# Side-chain swaps in an antibody Fv modelled against a tRNA-binding protein

The target is a tRNA-binding protein from the Terrabacteria group, or possibly one domain of it.

Target sequence, whose residues are cited without a prefix: MGATSEDFQRLDIRVGKIVEVGELAQARKPSYRLTIDFGPLGRRRSVAAAKTNYGRDDLLNRQVVCVFNLPPRRVAGVLSEVLVLAATEADGTLRLLRPDTEAELGSQIT

Starting Fv, with heavy (H:) and light (L:) chains each numbered sequentially: VH: QVQLVQSGAEVKKPGASVKVSCKAFGYTFEKYIMHWVRQAPGQGLEWVGWINPDLGVTNYAQKFQGRVTMTRDTSISTAYMELSRLRSDDTAVYYCARQRIGSTAPDIWGQGTMVTVSS VL: DIQMTQSPSSVSASVGDRVTIACRASESVVYGFNWYQQRPGKAPQLLIYAADYLYSGVPSRFSGSGSGTDFTLTINSLQPEDFATYYCQQKGGGKLTFGGGTKLEIK

In silico complex, binder last:
Amino acid sequence: MGATSEDFQRLDIRVGKIVEVGELAQARKPSYRLTIDFGPLGRRRSVAAAKTNYGRDDLLNRQVVCVFNLPPRRVAGVLSEVLVLAATEADGTLRLLRPDTEAELGSQIT
Amino acid sequence: QVQLVQSGAEVKKPGASVKVSCKAFGYTFEKYIMHWVRQAPGQGLEWVGWINPDLGVTNYAQKFQGRVTMTRDTSISTAYMELSRLRSDDTAVYYCARQRIGSTAPDIWGQGTMVTVSS
Amino acid sequence: DIQMTQSPSSVSASVGDRVTIACRASESVVYGFNWYQQRPGKAPQLLIYAADYLYSGVPSRFSGSGSGTDFTLTINSLQPEDFATYYCQQKGGGKLTFGGGTKLEIK
């Protein structure tokens, strides 16, 4: 069975901007602790397995696309509140998603 | 237990082909990239290429383009590397090594397969 | 393609010594920089990944550091089993590149 339009509409997917990047020791995958600004929706923390492909300077102030309404998870002692979306390339490389032109923070993905 | 078990040593003449197998145990074969890396006697490590076992997509080092073919059989969790038009400087131990999605490091390596090319 | 220069090519040391091995990339590498140990006659074994993460089961006397183009592997208090060859490795553009290796020999 394929997903329906209603299945997609249940996901709350938003544009945010990374405003803090911190180290996350002892994570199973090489990861950063992120603080992401969603404008009117406030800030959220996330843990993203982006360290092998992105340095701190590549991430700071970058817009990202996140799933906003998943249950929070605790990863290596840090509460991860949103899921940062990435494409997975054939060689296993993760590529973060962002708007092609800067979007207003908190904008919904439809 | 996670491991990669490779086929046995091969002796070939120049101009022949060799096909090395790498059978995976203890993990979901399709969820990891498989690299092939060789090491000539007394020399360092040289990357040959990789295969994505799920997609069947490959990427080969330029030096081997046109002479190497990497394939897999997911039903028996086995990857293959075939090298054609062998020459004496292809004499090396050939390793398979898996890489987890989102990583850059092969983490589990096979025991190696010695391929000797001599006239 | 990125060139990986490893130094020294060999080093002699005694059990209990601290050893540092360097690797330099010709271009900046994000944290996809890794270290391997290879004992004579054996396959390489992953020691350090993402510049400074210890792989599972690797003793804490091993540590990695560095960013950009310059990376180091440090072994504190060498043990007899540490006498081996060490390789750095990076992945970029869907390709792997290994350093030339550093042979660590008993003095």
């Amino acid at each position: 069975m394929g997903a329906t339009s209603e299945d997609f509409q249940r996901l709350d997917i938003r544009v945010g901007k990374i405003v803090e990047v911190g180290e996350l020791a002892q994570a199973r995958k090489p990861s950063y602790r992120l603080t992401i600004d969603f404008g009117p929706l406030g800030r959220r923390r996330s843990v993203a397995a982006a360290k092998t492909n992105y340095g701190r300077d590549d991430l700071l102030n970058r817009q990202v696309v996140c799933v906003f309404n998943l249950p929070p998870r605790r990863v290596a002692g840090v509460l991860s509140e949103v899921l940062v979306l990435a494409a997975t390339e054939a060689d296993g490389t993760l590529r973060l998603l962002r708007p092609d032109t800067e979007a207003e923070l908190g904008s919904q993905i439809t | 237990q996670v491991q990669l078990v490779q086929s046995g040593a091969e002796v070939k003449k120049p101009g022949a082909s060799v096909k090395v197998s790498c059978k995976a145990f203890g993990y979901t074969f399709e969820k990891y990239i498989m690299h092939w890396v060789r090491q000539a006697p007394g020399q360092g490590l040289e990357w040959v290429g990789w295969i994505n076992p799920d997609l069947g997509v490959t990427n080969y080092a330029q030096k081997f383009q046109g002479r190497v073919t990497m394939t897999r059989d997911t039903s028996i969790s086995t990857a293959y590397m075939e090298l054609s038009r062998l020459r004496s400087d292809d004499t090396a131990v050939y390793y398979c090594a898996r890489q987890r999605i989102g990583s850059t490091a092969p983490d589990i390596w096979g025991q190696g397969t010695m391929v000797t090319v001599s006239s | 393609d990125i060139q990986m220069t490893q130094s020294p090519s060999s080093v002699s040391a005694s059990v209990g010594d601290r050893v540092t091995i360097a690797c330099r990339a010709s271009e900046s590498v994000v944290y996809g920089f890794n270290w391997y140990q290879q004992r004579p006659g054996k396959a390489p074994q992953l020691l350090i990944y993402a510049a400074d993460y210890l792989y599972s089961g690797v003793p804490s006397r091993f540590s990695g550091s560095g960013s950009g183009t310059d990376f180091t592997l440090t072994i504190n208090s060498l043990q007899p089993e540490d006498f081996a060859t060490y390789y750095c490795q990076q992945k970029g553009g869907g390709k792997l590149t290994f350093g030339g290796g550093t042979k660590l020999e008993i003095k």

All structures and outcomes here, including every effect on binding, are computed predictions rather than measurements.

## 1. H:S103N

The CDR-H3 swap H:S103N comes out behind the starting design in the prediction. H:Ser103 has no consistent contact with the target, yet with asparagine the Fv cannot be placed reliably. The contacts do not explain this, though the loop may have little room for a larger side chain. The starting design remains the template, the best design so far, on which each variant is built and against which it is judged.

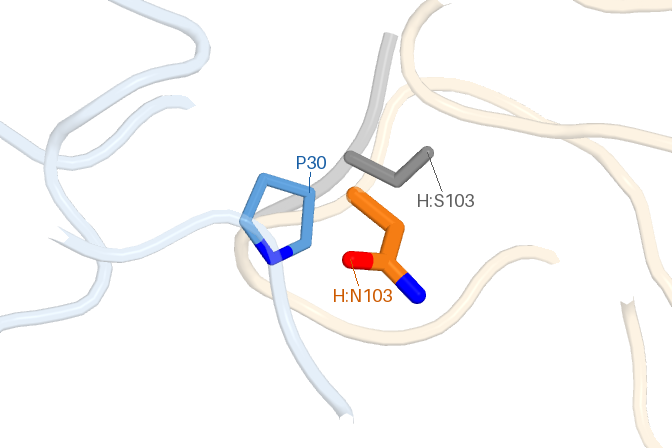
Close-up of H:S103N with target Pro30, showing the old side chain in gray, the new one in orange and the target in blue. The close-ups each come from a single predicted structure, whose polar contacts are dashed; the text goes by what most predictions agree on, which may be fewer bonds.

## 2. H:T104D

One position further along CDR-H3, H:T104D gives a far poorer predicted binder. H:Thr104 only grazes target Thr52, and the aspartate variant has no dependable binding mode. So light a contact seems unlikely to account for the loss. A more plausible cost is placing a charge, which needs water or a partner, where a neutral side chain sat.

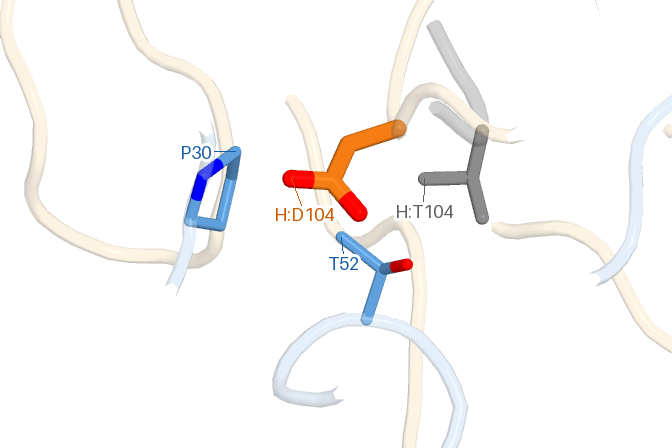
H:T104D laid onto the template's pose, with target Pro30 and Thr52.

## 3. H:G102D

With H:G102D, also in CDR-H3, the design falls behind in the prediction. The backbone of H:Gly102 hydrogen-bonds to target Thr52 and to the backbone of Gly92, linking two stretches of the site. No trustworthy complex emerges with aspartate. Having no side chain, glycine probably permits a close approach or a loop shape that aspartate hinders.

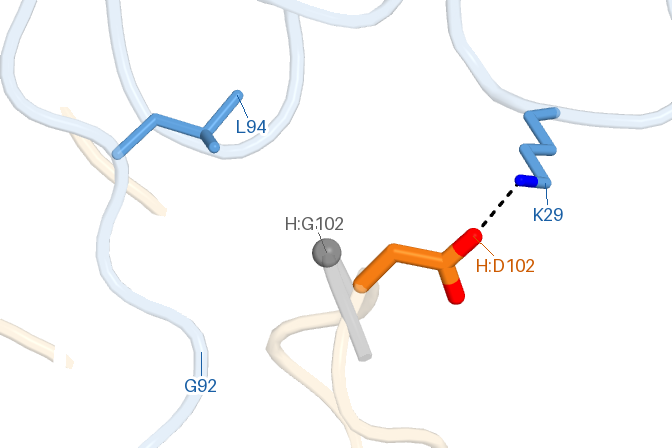
H:G102D with target Lys29, Gly92 and Leu94.

## 4. L:K91L

The CDR-L3 variant L:K91L is a much poorer predicted binder than the template. L:Lys91 lies against target Asp91, forms a salt bridge with it and hydrogen-bonds to its backbone. Leucine offers hydrocarbon bulk but can make neither polar interaction with its side chain, and the Fv's placement becomes uncertain. The target's carboxylate appears to need its positive partner.

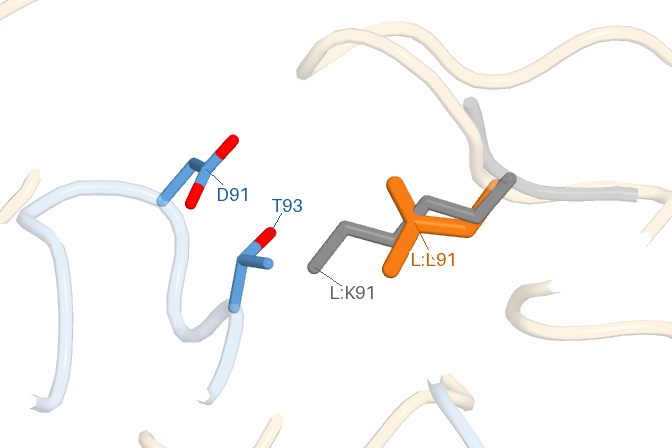
L:K91L with target Asp91 and Thr93.

## 5. H:Q99R

H:Q99R, near the start of CDR-H3, comes out far behind in the prediction. H:Gln99 hydrogen-bonds to the backbone of target Asp91, whereas the arginine variant yields no convincing complex. A cation might seem suited to an acidic neighbour, but the existing bond is to the main chain, and L:Lys91 already pairs with the charge. Glutamine's length and neutral amide probably fit that bond better.

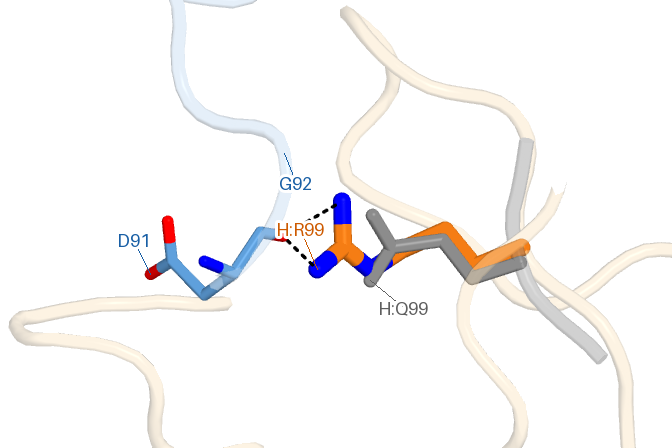
H:Q99R with target Asp91 and Gly92.

## 6. H:W50P

In CDR-H2, H:W50P makes a far poorer predicted binder. The broad indole of H:Trp50 rests against target Ala90 and Asp91, and with proline the binding mode is unresolved. Removing the surface that supports this target loop is the likely cause, and proline may also distort the binder's backbone.

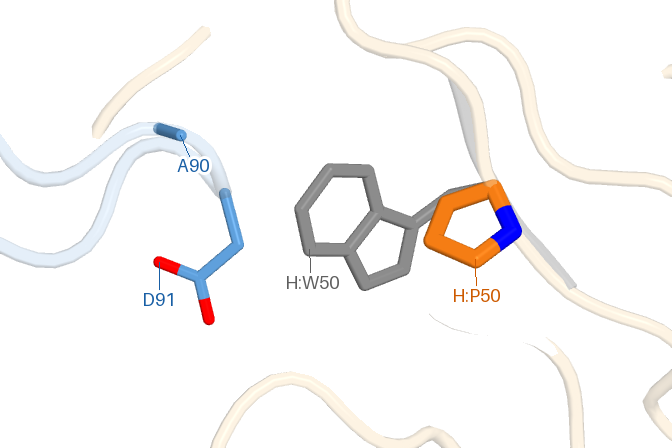
H:W50P superimposed on the template's pose, with target Ala90 and Asp91.

## 7. L:V30N

The CDR-L1 swap L:V30N comes out about level with the template in the prediction. L:Val30 packs against target Tyr54, while asparagine instead hydrogen-bonds to the backbone of Asn53. Elsewhere, H:Arg100 no longer sits close to the like-charged target Lys29. These changes seem to balance, suggesting that the position accepts either a nonpolar or a polar contact. The swap is not carried forward.

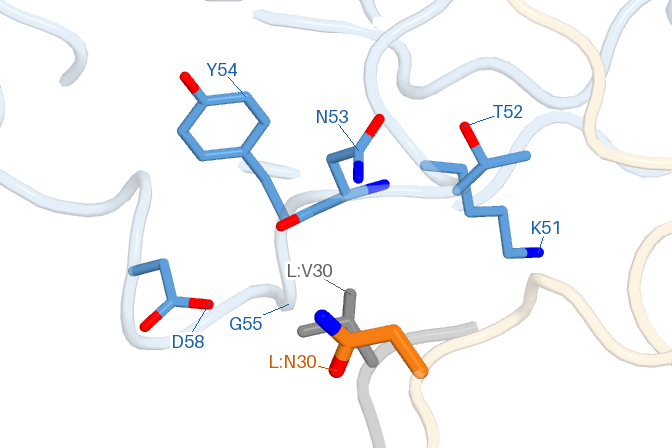
L:V30N with target Lys51, Thr52, Asn53, Tyr54, Gly55 and Asp58.

## 8. H:V57F

The prediction puts H:V57F, in CDR-H2, far behind the template. H:Val57 joins H:Trp50 and H:Leu55 in a nonpolar cluster around target Ala90. Phenylalanine is also hydrophobic, but the variant has no well-defined position on the target. Its ring is probably too large for a space that valine already fills.

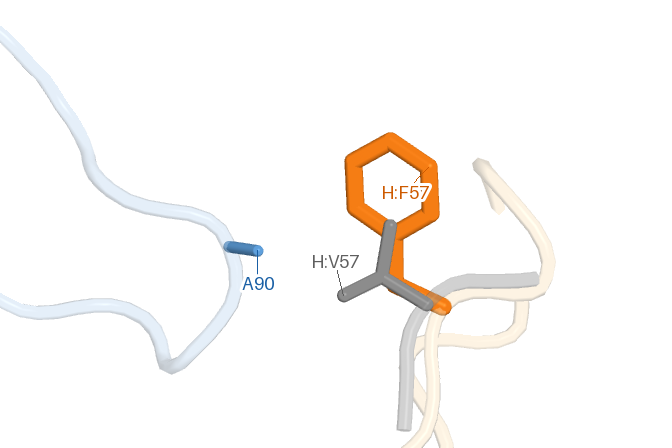
H:V57F with target Ala90.

## 9. H:T104K

Back in CDR-H3, H:T104K is a much poorer predicted binder. Threonine's glancing contact with target Thr52 gives way to a complex too uncertain to interpret. Since aspartate and lysine both do badly here, the sign of the charge is unlikely to be the issue. The position seems to prefer a compact, uncharged side chain.

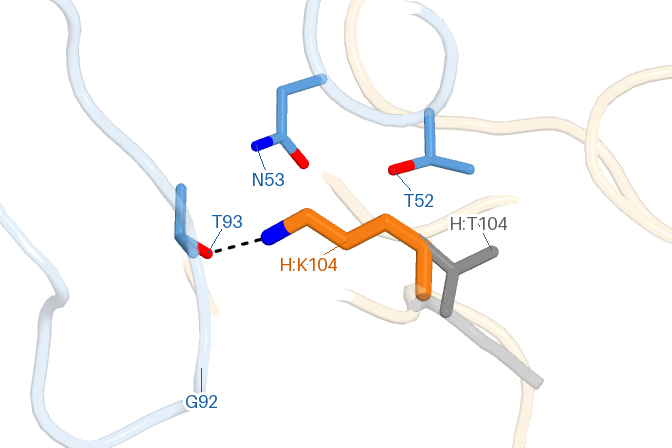
H:T104K with target Thr52, Asn53, Gly92 and Thr93.

## 10. H:W50K

The CDR-H2 variant H:W50K lands far behind in the prediction. Lysine could in principle pair with target Asp91, but no reliable arrangement replaces the packing of H:Trp50 against Ala90 and Asp91. Together with the proline result, this points to a need for the large, flat ring that both replacements lack.

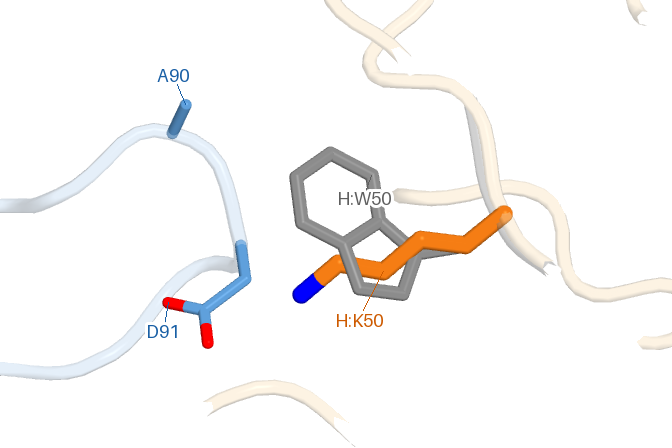
H:W50K laid onto the template's pose, with target Ala90 and Asp91.

## 11. H:N52E

H:N52E, also in CDR-H2, produces a far poorer predicted binder. H:Asn52 hydrogen-bonds to the backbone of target Ala90, and with glutamate the Fv finds no clear orientation. Glutamate is longer, carries a negative charge and lacks the amide's hydrogen-bond donor, so it probably cannot reproduce that bond.

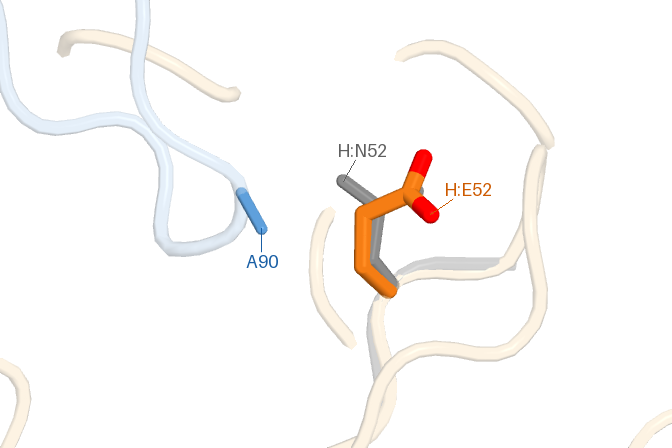
H:N52E overlaid on the template's pose, with target Ala90.

## 12. H:N52F

An aromatic swap at the same position, H:N52F, comes out far behind in the prediction. The phenyl ring cannot make asparagine's hydrogen bond to the target Ala90 backbone, and the modelled complex is again unreliable. With both a charged and a hydrophobic replacement disfavored, a small polar amide appears to be what fits here.

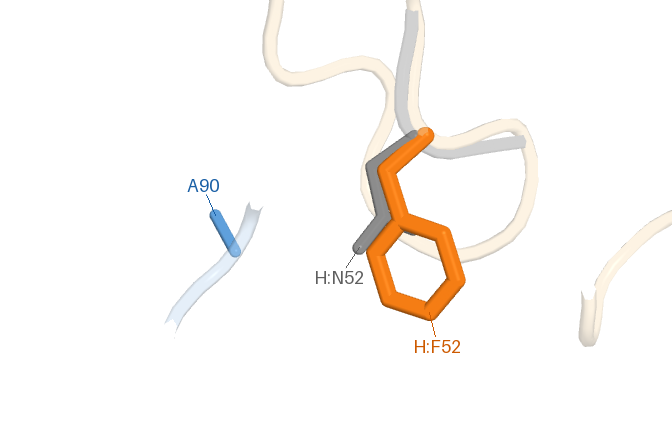
H:N52F laid onto the template's pose, with target Ala90.

## 13. L:F33L

The CDR-L1 variant L:F33L is a better predicted binder than the template. Neither phenylalanine nor leucine makes a persistent target contact here. Elsewhere, L:Tyr53 stops packing against target Lys51, and L:Lys91 stops packing against Asp91 while keeping its polar bonds. These losses do not explain the gain, although a smaller side chain may let the neighbouring loops settle differently. L:F33L is carried forward in the new template.

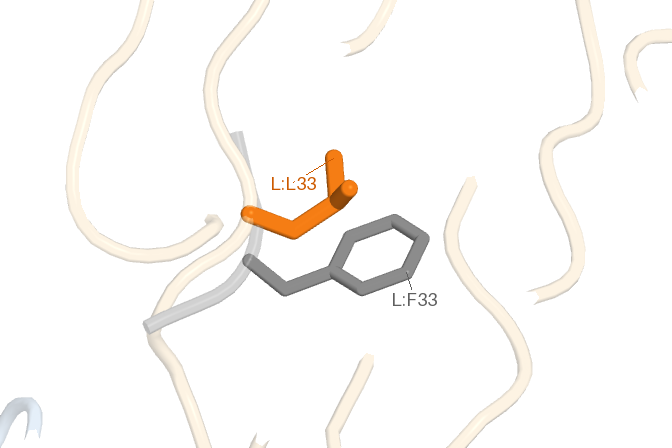
L:F33L, with no target residue near enough to be drawn.

## 14. H:Q99H

Added to this template, the CDR-H3 swap H:Q99H comes out behind in the prediction. Glutamine's hydrogen bond to the backbone of target Asp91 disappears, and histidine only brushes that residue. The backbone of L:Gly94 gains a hydrogen bond to Asp91, apparently without making up the difference. As with arginine, the replacement probably lacks the particular reach and geometry of the glutamine amide.

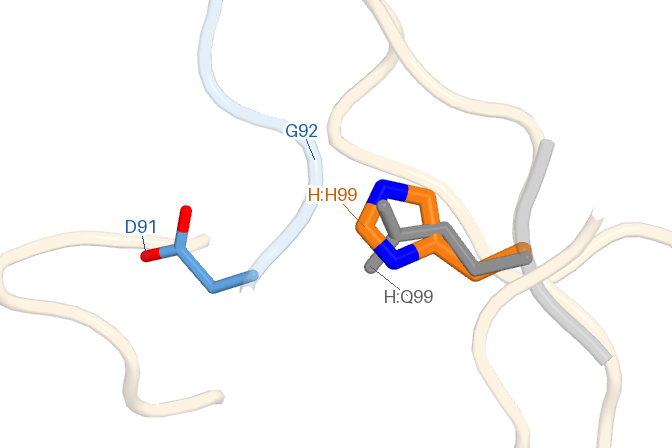
H:Q99H with target Asp91 and Gly92.

## 15. L:K91N

In CDR-L3, L:K91N yields a far poorer predicted binder. In the current template, L:Lys91 forms a salt bridge with target Asp91 and hydrogen-bonds to that residue's backbone and to Thr93. The asparagine variant cannot be positioned with any certainty. Neither nonpolar leucine nor polar asparagine stands in for lysine, which suggests that a positive charge on a long side chain is the important feature.

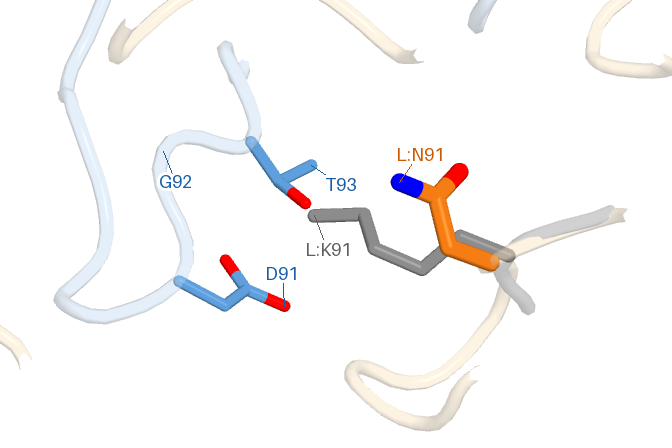
L:K91N with target Asp91, Gly92 and Thr93.

## 16. L:Y49L

The framework swap L:Y49L falls behind the template in the prediction. L:Tyr49 lies against target Pro30 and hydrogen-bonds to the backbone of Arg28, and leucine keeps only the Pro30 contact. Nearby, L:Tyr31 shifts its packing from Lys51 to Thr52, L:Asp52 gains a salt bridge with Lys51, and L:Tyr53 gains a hydrogen bond to the Ala27 backbone. The new contacts do not appear to repay the loss of tyrosine's hydroxyl and of its ring, a natural partner for proline.

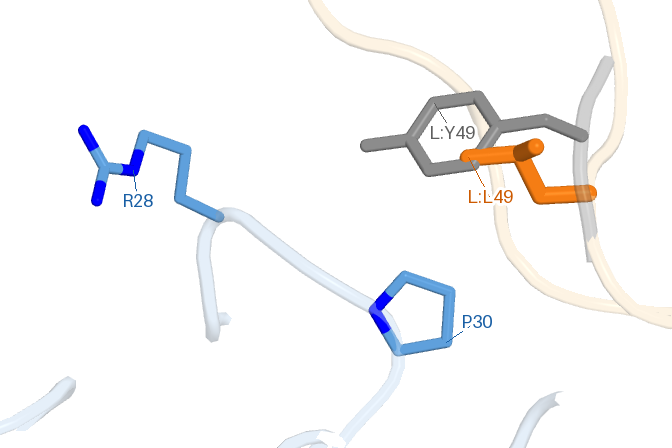
L:Y49L with target Arg28 and Pro30.

## 17. L:Y31H

With L:Y31H in CDR-L1, the design comes out far ahead in the prediction. L:Tyr31 simply rests against target Lys51. Histidine packs against both Lys51 and Thr52 and hydrogen-bonds to the Lys51 backbone, while its own main chain bonds to that of Thr52.

The surrounding contacts grow as well. L:Gly32 regains the main-chain hydrogen bond with Thr52 seen in the starting design, L:Val30 adds packing against Asn53, and H:Thr104 now sits against Thr52. The smaller ring, with hydrogen-bonding nitrogens close to the main chain, probably lets CDR-L1 lie more snugly along this target loop. L:Y31H joins L:F33L in the template.

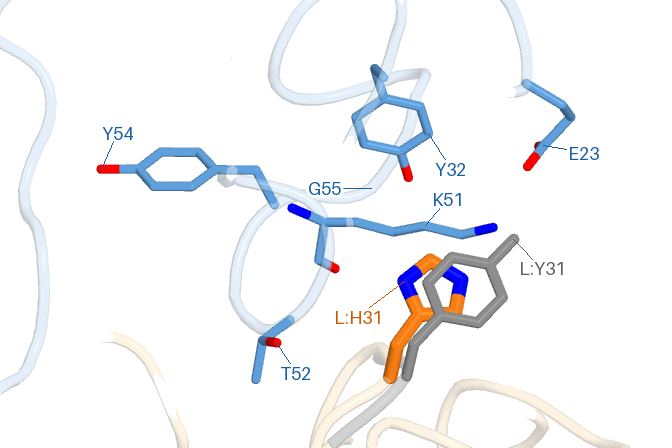
L:Y31H with target Glu23, Tyr32, Lys51, Thr52, Tyr54 and Gly55.

## 18. H:I33S

The CDR-H1 variant H:I33S is a much poorer predicted binder. H:Ile33 presses against target Asp91, and with serine no dependable complex is found. The branched hydrocarbon probably helps enclose Asp91 and hold it near its polar partners, a role that a short, polar side chain would fill poorly. The template is unchanged.

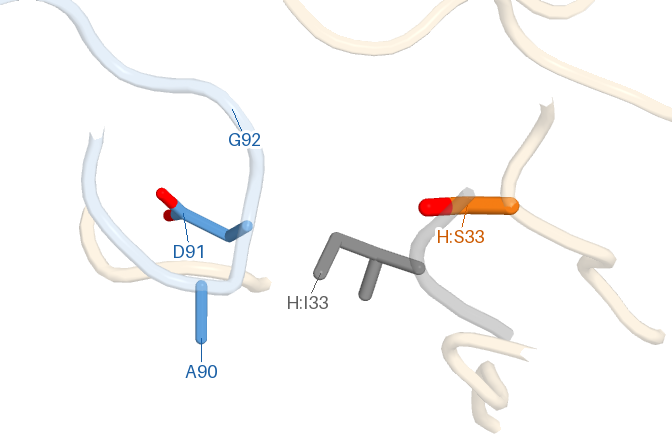
H:I33S with target Ala90, Asp91 and Gly92.

## The resulting design and what the predictions favor

The best design overall is L:F33L/L:Y31H. It is a far better predicted binder than the starting Fv, and its interface is modelled with moderate confidence.

Final Fv sequence: VH: QVQLVQSGAEVKKPGASVKVSCKAFGYTFEKYIMHWVRQAPGQGLEWVGWINPDLGVTNYAQKFQGRVTMTRDTSISTAYMELSRLRSDDTAVYYCARQRIGSTAPDIWGQGTMVTVSS VL: DIQMTQSPSSVSASVGDRVTIACRASESVVHGLNWYQQRPGKAPQLLIYAADYLYSGVPSRFSGSGSGTDFTLTINSLQPEDFATYYCQQKGGGKLTFGGGTKLEIK

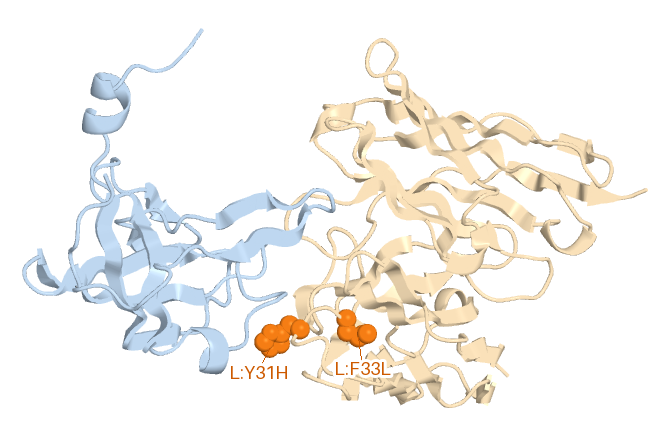
The whole final complex, with the target in pale blue, the binder in pale orange and the L:F33L/L:Y31H side chains as orange spheres.

The predictions favor a closely fitted pocket around the target loop from Ala90 to Gly92. It calls for a long cation at L:Lys91 to pair with Asp91, and for neutral amides at H:Asn52 and H:Gln99 to bond to the target backbone. Its walls are a broad aromatic ring at H:Trp50 and aliphatic side chains at H:Ile33 and H:Val57. Every swap tried at these positions lowers predicted binding. H:Leu55 and H:Ile101 add packing but are untested.

Along target Lys51 to Tyr54, the predictions favor close main-chain pairing with CDR-L1, with histidine preferred to tyrosine at L:31. Valine and asparagine serve about equally at L:30, and leucine is preferred to phenylalanine at L:33, presumably through an indirect effect. At target Arg28 and Pro30, L:Tyr49 is favored, probably because it combines ring packing with a hydrogen bond.

The changes to avoid, by these predictions, are a charge of either sign at H:Thr104, larger residues at H:Gly102, H:Ser103 or H:Val57, loss of bulk at H:Ile33 or H:Trp50, and removal of the charge at L:Lys91.